A nanobody against a SinR family protein

The starting design is a nanobody that sits on a largely helical face of its target, a SinR family protein from the Patescibacteria group. All structures and binding effects here come from computation, not from laboratory measurement.

Target sequence: MKTYLISYDLIKPETSPEYTRLINLIKTAKFWAKPLESVWLIKSPLGSMEILNQLRTAMDSNDKILVIEITNNWASLNLPQQVTEWMKQGL

Starting design: QVQLQESGGGLVQPGGSLRLSCAASGSTSDISSMGWYRQPPGKQREWVATINIYGNAVYADSVKGRFAISRDNAKNTVYLQMNDLKPEDTAVYYCNAANLNSISWGQGTQVTVSS

Folding the sequences together gives this model.
């Protein structure tokens, strides 16, 4: 299992069907957390390119996305405690 | 587990067309995407196309404009329409069914483009 940070910039508004589809796809990960408005953490055995190819099906050509594997060297300020506990247990 | 069965491969001349099919069975309720990869002779497996449950598709640059992926959600079947085939499209084509937690693979179907 690898831990990934997913961050995106979407052109369309958050109420659009494309945004809803992207959120629904991310939530199919068995383990996920949402530290910031446009940032998710997931656990997955998949490589970053396969994760990207699945997620980009819910995105427009002008949208931006980053999928990056992260390690246990992190710090935070004012994140929800549920998120920091998720990171402590999973990283 | 999801079981996948590809069909529709074969021998075709350059410029020709083929349509591949892949039927998924078993534990299909968790499938969020289906897609195609290919393995050219002596090369690593490479991504071709992916389609999600909403019917939205993305393609590798090498096949964009020539290949079209579609799916029939009621049948859990994905199709790959391959037009304007070139010798470099010769490969074993593998279907997959995936979500963010796992990928299931078919056994592959051979496509050979030869003059």
């Amino acid at each position: 299992m690898k831990t990934y940070l997913i961050s995106y910039d979407l052109i369309k508004p958050e109420t659009s069907p494309e945004y809803t589809r992207l959120i629904n796809l991310i939530k199919t990960a068995k383990f996920w957390a949402k530290p910031l408005e446009s940032v998710w953490l997931i656990k997955s055995p998949l490589g970053s390119m396969e994760i990207l190819n699945q997620l980009r099906t819910a995105m427009d050509s002008n949208d931006k996305i980053l999928v990056i594997e992260i390690t246990n060297n992190w710090a935070s300020l004012n994140l929800p405690q549920q998120v920091t506990e998720w990171m402590k247990q999973g990283l | 587990q999801v079981q996948l069965q590809e069909s529709g491969g074969g021998l075709v001349q350059p410029g020709g067309s083929l349509r591949l099919s892949c039927a998924a069975s078993g534990s299909t309720s968790d499938i969020s995407s289906m897609g195609w990869y290919r393995q050219p002779p002596g090369k690593q497996r490479e991504w071709v196309a992916t389609i999600n449950i909403y019917g939205n598709a993305v393609y590798a640059d090498s096949v964009k404009g020539r290949f079209a992926i579609s799916r029939d959600n009621a049948k859990n079947t994905v199709y790959l329409q391959m037009n304007d085939l070139k010798p470099e499209d010769t490969a074993v084509y593998y279907c997959n069914a995936a979500n963010l937690n796992s990928i299931s693979w078919g056994q592959g179907t051979q496509v050979t483009v030869s003059s």

Residues are numbered sequentially along each chain, not by an antibody scheme. In the binder's CDR3 loop, Leu100 nestles among target Ile26, Ala29, Ile51 and Gln54. CDR2 meets target Arg21, Arg56 and Thr57. From the framework, Tyr37 hydrogen-bonds to target Glu50, and Trp47 rests on target Asn53 and Arg56. Every mutation is made in the best binder so far, called the reference.

1. Q: Binder Asn52 lies against target Thr57 and hydrogen-bonds to it. Does valine in place of Asn52 sacrifice binding strength? A: Yes, predicted strength falls sharply. Valine still touches Thr57, but its side chain cannot hydrogen-bond, which probably explains the loss. Contacts with target Glu50 and Arg21 also slip.

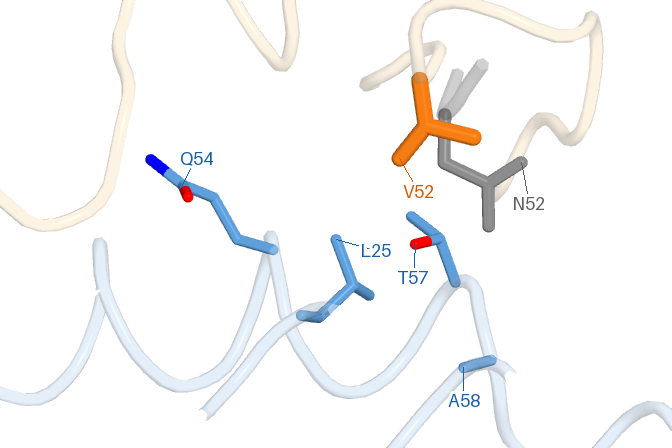
Valine in place of Asn52 near target Thr57, with the old side chain gray, the new one orange and target residues blue. Here and below, any dashes link polar atoms that lie close in one sampled model; the text follows the consensus of the predictions, so the two can differ.

2. Q: Binder Asn52 and Asn56 hydrogen-bond to target Thr57 and Arg21, respectively. Where does a design with tyrosine in place of each stand? A: Far behind the reference in predicted binding. The pose shifts, putting Tyr52 against target Asn53 and Gln54, while Tyr56 hydrogen-bonds to target Arg56. The two rings may not fit the original arrangement.

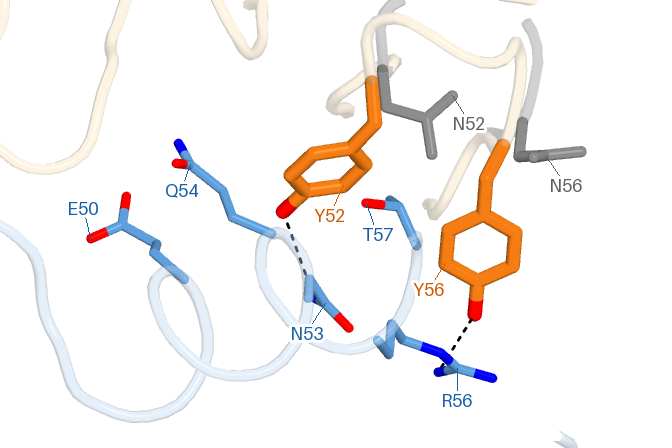
Tyrosines in place of Asn52 and Asn56 near target Asn53, Gln54 and Arg56, with the old binder laid onto the new pose.

3. Q: With leucine in place of Asn52, the partner of target Thr57, does the nanobody bind more tightly? A: No, modelled binding is much weaker. Leucine leans on Thr57 without a hydrogen bond. Every replacement tried here loses that bond, suggesting that packing cannot stand in for it.

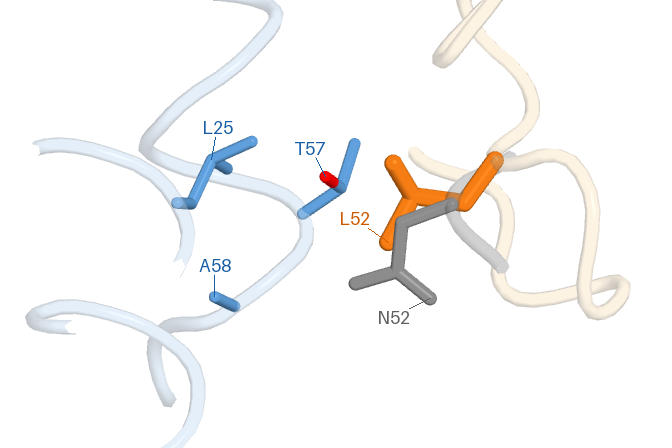
Leucine in place of Asn52, with target Leu25, Thr57 and Ala58.

4. Q: Binder Tyr54 rests on target Arg21, and Asn99 bonds through its backbone to target Gln54. Is binding preserved, improved or reduced with threonine in place of Tyr54 and arginine in place of Asn99? A: Greatly reduced, the prediction says. Arg99 keeps the backbone bond, but Thr54 only grazes Arg21. New hydrogen bonds form elsewhere, while those to target Glu50 and Arg21 vanish. Neither mutation can be blamed alone.

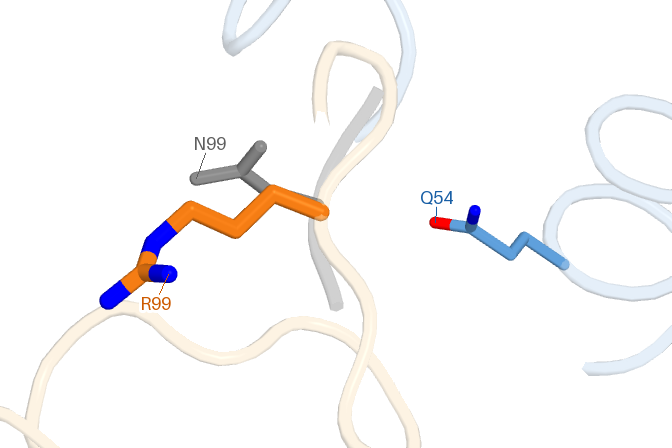
Arginine in place of Asn99, beside target Gln54.

5. Q: Binder Asn99 bonds to target Gln54, and Leu100 fills the hydrophobic patch around target Ile26 and Ile51. Do threonine in place of Asn99 and valine in place of Leu100 hurt binding? A: Yes, predicted binding suffers badly, and no reliable pose emerges. Both new side chains branch next to the backbone, which might distort the loop.

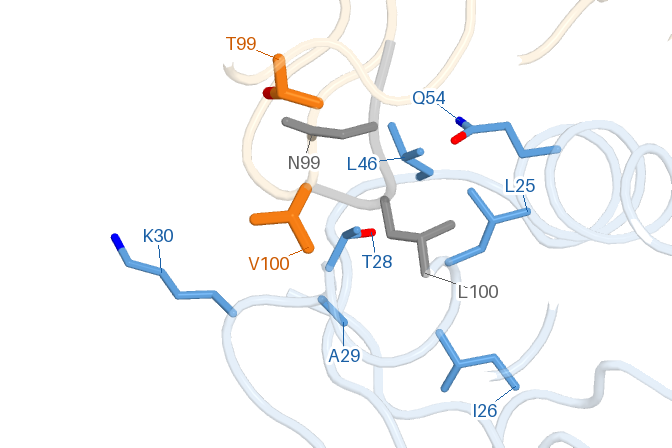
Threonine in place of Asn99 and valine in place of Leu100, near target Ile26, Ala29 and Gln54.

6. Q: Binder Asn56 bonds to target Arg21, while Leu100 occupies that same patch. Do tryptophan in place of Asn56 and isoleucine in place of Leu100 sacrifice strength? A: Yes, a large loss is predicted. The binder cannot be placed with confidence, so contacts cannot tell us whether tryptophan's bulk or isoleucine's shape is responsible.

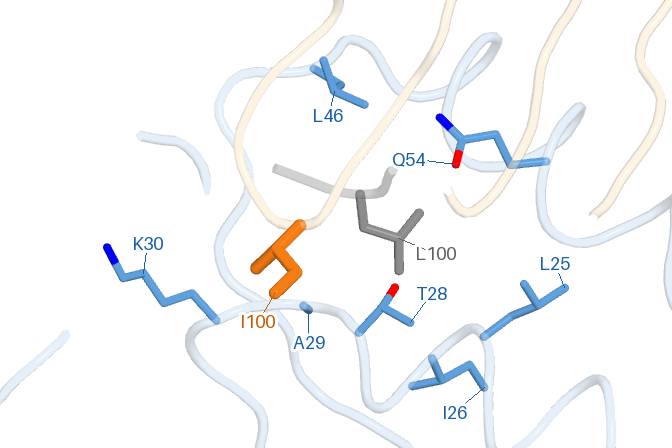
Isoleucine in place of Leu100, near target Ile26, Ala29 and Gln54.

7. Q: In CDR1, Ser32 just brushes target Leu25, Thr28 and Gln54. Where does aspartate in place of Ser32 leave the design? A: Far behind the reference, as computed, and without a dependable pose. One possibility is that a charge sits poorly so near the nonpolar Leu25.

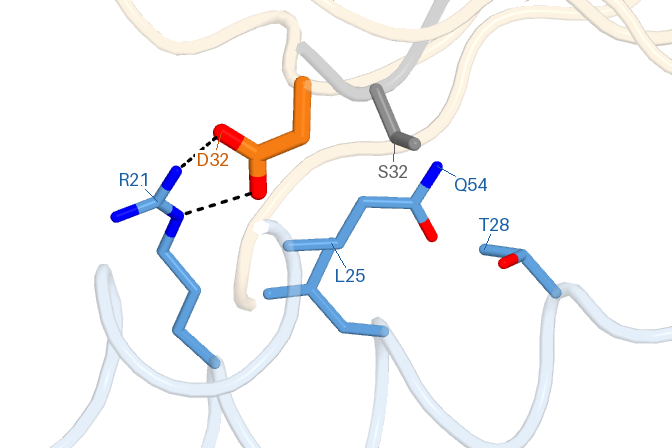
Aspartate in place of Ser32, with target Arg21, Leu25, Thr28 and Gln54.

8. Q: Binder Ser33 lightly touches target Gln54, and Tyr54 lies on target Arg21. Is binding tighter with asparagine in place of Ser33 and phenylalanine in place of Tyr54? A: No, it is expected to be far weaker. The pose is uncertain; crowding at position 33 is plausible, but the missing tyrosine hydroxyl could matter too.

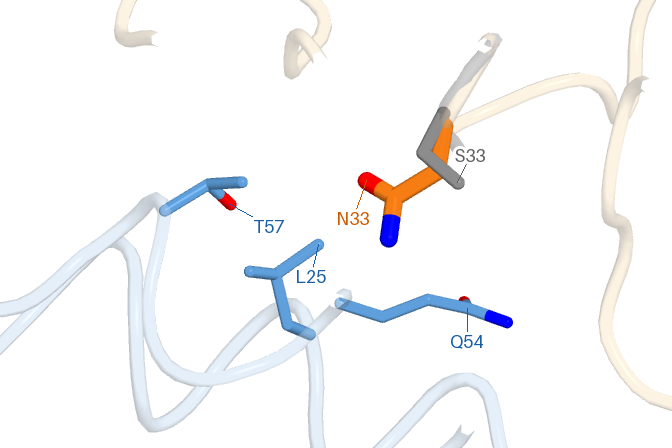
Asparagine in place of Ser33, near target Leu25, Gln54 and Thr57.

9. Q: Return to binder Ser32, at the edge of target Leu25, Thr28 and Gln54. Is binding preserved, improved or reduced with alanine in place of Ser32? A: Improved, by prediction, and this design becomes the reference. Alanine only skims Leu25 and Thr28, so its contacts do not explain the gain. Perhaps a methyl group is easier to shield from water than a hydroxyl.

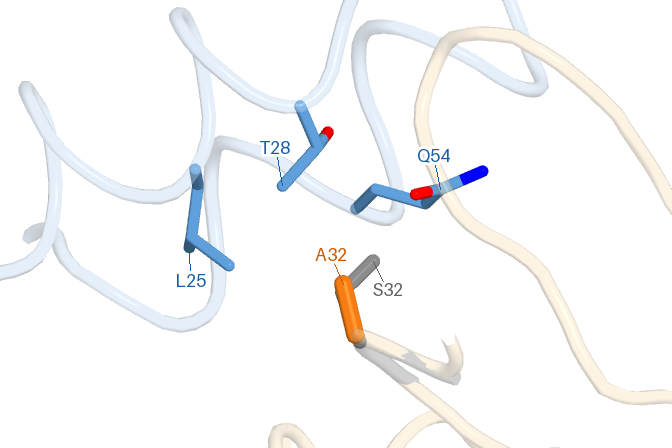
Alanine in place of Ser32, with target Leu25, Thr28 and Gln54.

10. Q: With Ala32 carried forward, binder Ala98 scarcely reaches target Glu50 and Gln54. Does methionine in place of Ala98 hurt binding? A: No, it is predicted to be essentially neutral. The longer side chain settles against Gln54, apparently adding little by itself, and the reference stays.

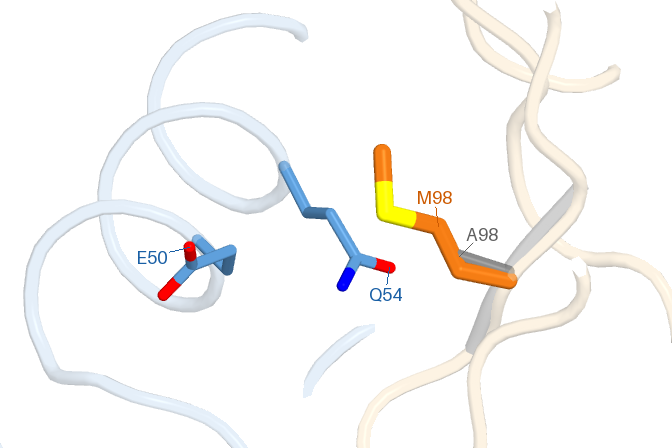
Methionine in place of Ala98, with target Glu50 and Gln54.

11. Q: Binder Ile103 sits against target Leu46 and Glu50. Does leucine in place of Ile103 sacrifice strength? A: Yes, computed strength drops steeply. Leucine touches the same residues, so the cause is unclear. Nearby, binder Asn99 and Leu100 lose contacts they make with target Thr28 in the reference, while binder Asn101 gains hydrogen bonds, hinting that CDR3 rearranges.

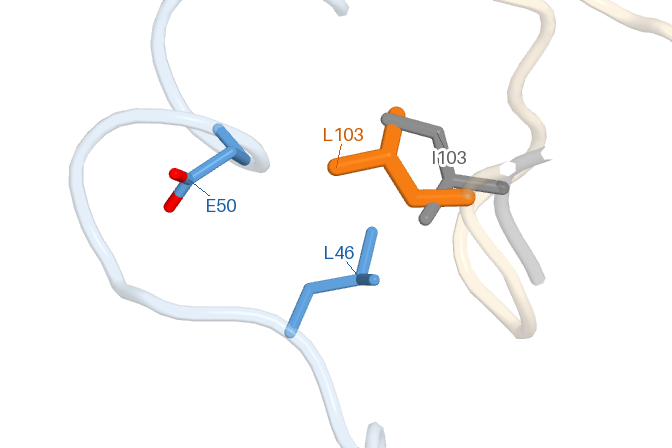
Leucine in place of Ile103, with target Leu46 and Glu50.

12. Q: Binder Val58 contacts target Arg56 and Thr57, and Asn99 meets target Thr28 and Gln54. Where do threonine in place of Val58 and leucine in place of Asn99 put the design? A: Far behind the reference in modelled binding. No trustworthy pose results, leaving the two effects unexplained and inseparable.

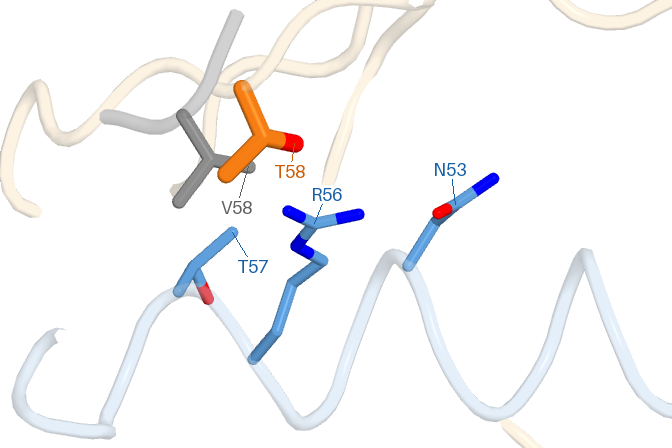
Threonine in place of Val58, with target Asn53, Arg56 and Thr57.

13. Q: In the reference, binder Tyr54 rests on target Arg21 and also hydrogen-bonds to target Asn24. Does glutamine in place of Tyr54 tighten binding? A: No, predicted binding is essentially unchanged, and the reference stays. Glutamine finds no lasting partner, while binder Asn52 and Asn101 gain bonds to the target's backbone and some other contacts fade. The ring seems dispensable.

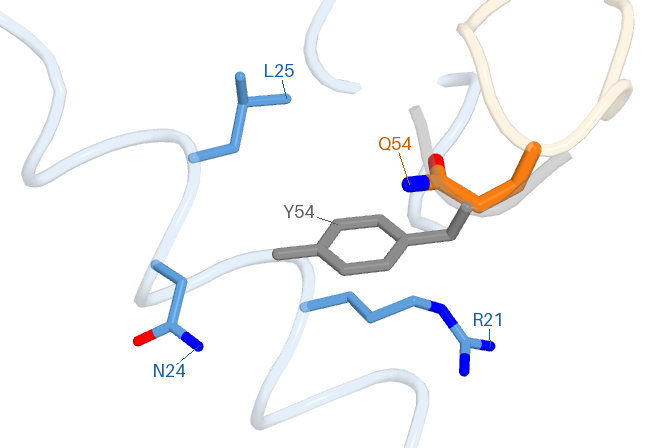
Glutamine in place of Tyr54, with target Arg21, Asn24 and Leu25.

14. Q: Binder Ser102 grazes target Leu46, and Ile103 contacts target Leu46 and Glu50. Is binding preserved, improved or reduced with tryptophan in place of both? A: Preserved, in the model, and neither is kept. Trp103 lies on Leu46, Trp102 hardly reaches it, and binder Ser33 gains a hydrogen bond to target Gln54. This edge appears to accept bulk without rewarding it.

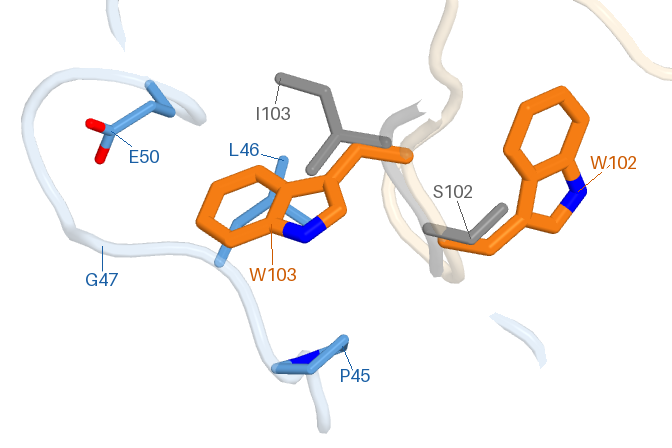
Tryptophans in place of Ser102 and Ile103, with target Pro45, Leu46 and Glu50.

15. Q: Binder Tyr54 touches target Arg21 and Asn24, and Asn56 bonds to that arginine. Do alanine in place of Tyr54 and glutamine in place of Asn56 hurt binding? A: No, the computed effect is about neutral, so the reference stands. Ala54 still meets Arg21, while Gln56 makes only glancing contacts. Neither original hydrogen bond looks essential.

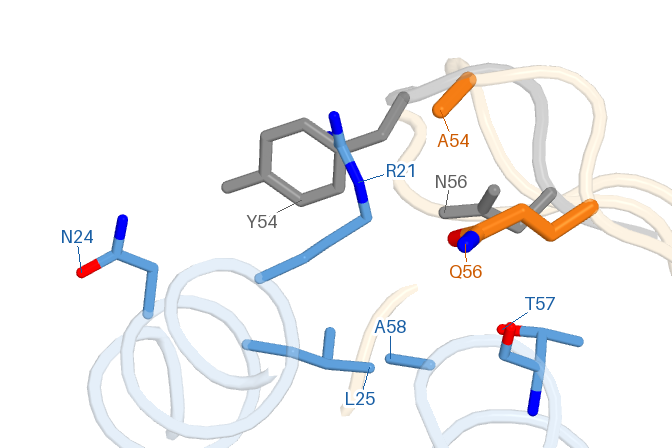
Alanine in place of Tyr54 and glutamine in place of Asn56, with target Arg21, Asn24 and Thr57.

16. Q: Binder Ser33 makes faint contact with target Gln54. Does leucine in place of Ser33 sacrifice strength? A: Yes, the predicted loss is large, with no convincing pose. Together with the earlier asparagine design, this suggests little room for a bigger side chain.

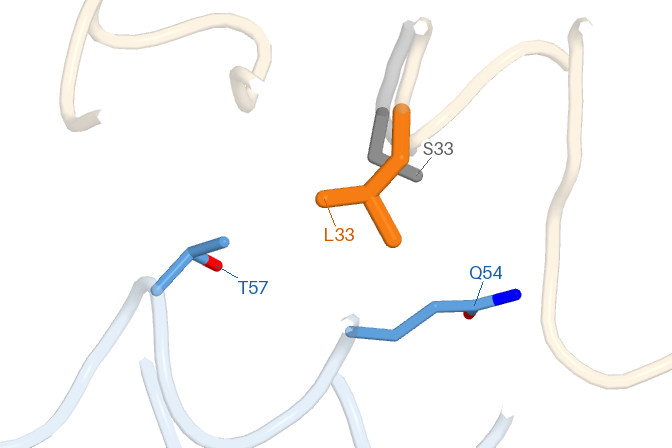
Leucine in place of Ser33, with target Gln54 and Thr57.

17. Q: Binder Asn99 contacts target Thr28 and Gln54, while Asn101 now only skirts the region around target Lys30 and Pro45. Where does a design with glutamate in place of Asn99 and arginine in place of Asn101 stand? A: Far behind the reference, by prediction. Its placement is unreliable, so we can only guess that charges flanking binder Leu100 unsettle the loop.

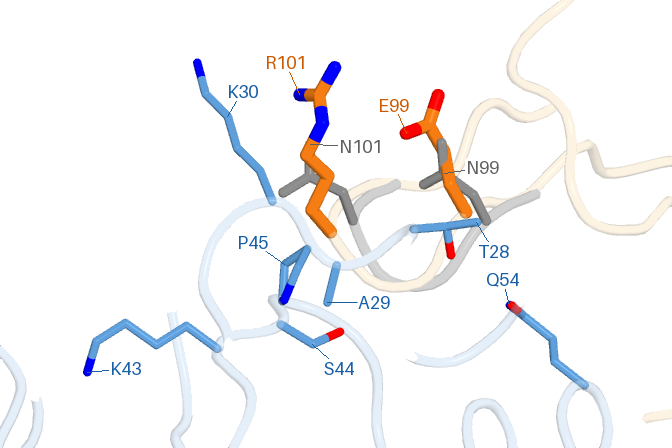
Glutamate in place of Asn99 and arginine in place of Asn101, with target Thr28, Lys30, Pro45 and Gln54.

18. Q: Binder Leu100 fits among target Ile26, Ala29, Ile51 and Gln54, and its backbone bonds to target Thr28 and Ser44. Does phenylalanine in place of Leu100 give tighter binding? A: No, modelled binding is far weaker. The ring also reaches target Leu25, Ile42 and Leu55, but the Thr28 bond disappears. Its bulk probably pushes the loop out of position despite the wider contact.

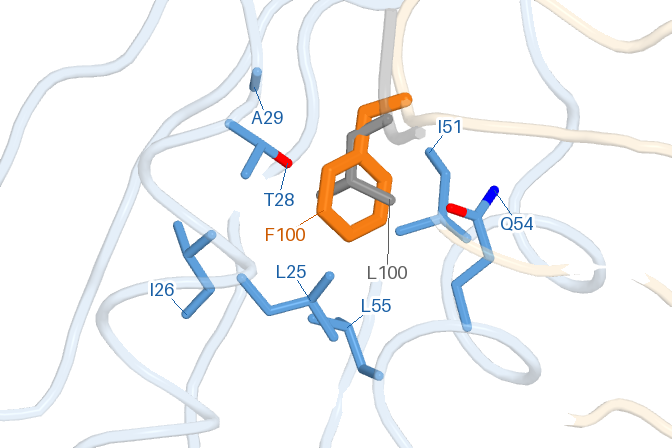
Phenylalanine in place of Leu100, with target Leu25, Ile26, Thr28, Ile51 and Leu55.

19. Q: Binder Tyr54 contacts target Arg21 and Asn24, and Ala98 hardly meets target Glu50 and Gln54. Is binding preserved, improved or reduced with aspartate in place of Tyr54 and methionine in place of Ala98? A: Improved, as computed, and both mutations are kept. Asp54 forms a salt bridge with Arg21, which loses its bond to binder Asn56. Met98 lies against target Gln54, and binder Ser33 and Asn52 gain hydrogen bonds to target Gln54 and the Thr57 backbone, respectively. Since methionine alone is neutral, aspartate likely brings the gain, though it may need methionine's help.

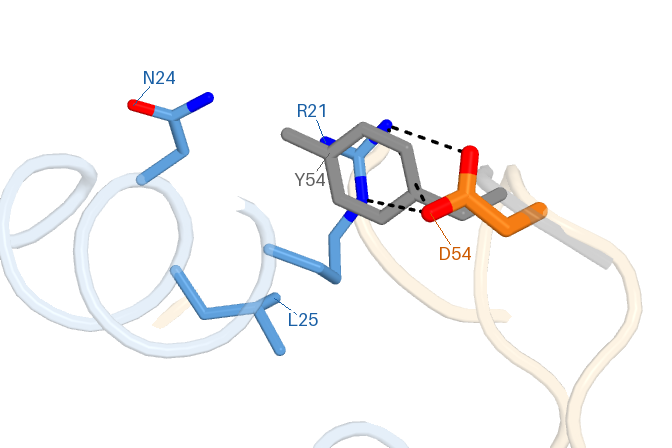
Aspartate in place of Tyr54, with target Arg21, Asn24 and Leu25.

The best design overall carries alanine in place of Ser32, aspartate in place of Tyr54 and methionine in place of Ala98. It is predicted to bind far better than the start, with a confidently modelled interface.

Final design: QVQLQESGGGLVQPGGSLRLSCAASGSTSDIASMGWYRQPPGKQREWVATINIDGNAVYADSVKGRFAISRDNAKNTVYLQMNDLKPEDTAVYYCNAMNLNSISWGQGTQVTVSS

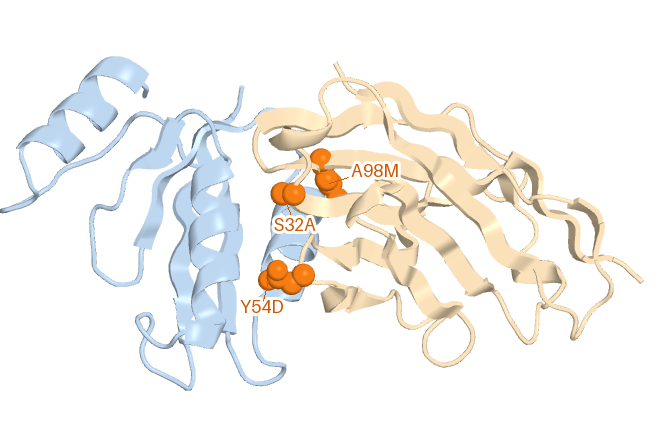
The whole final complex, with the target pale blue, the binder pale orange and side chains that differ from the start as orange spheres.

What does this target want from a binder? The predictions favor two anchors: leucine at binder position 100, fitted into the hydrophobic patch with its backbone bonded to target Thr28 and Ser44, and asparagine at 52, hydrogen-bonded to target Thr57. They also favor a small nonpolar side chain at 32, and an acidic one at 54 facing target Arg21, paired with methionine at 98. Binder Ser33 and Asn99 hold target Gln54, Ile103 covers target Leu46, and binder Tyr37, Trp47 and Val58 line the helix running from target Glu50 to Thr57.

The predictions disfavor hydrophobic replacements at binder position 52, aspartate at 32, larger residues at 33, phenylalanine at 100 and leucine at 103. Every design that changes Asn99 also fares poorly, though always alongside a second mutation. On this surface, they favor a close fit and well-matched polar partners over added bulk.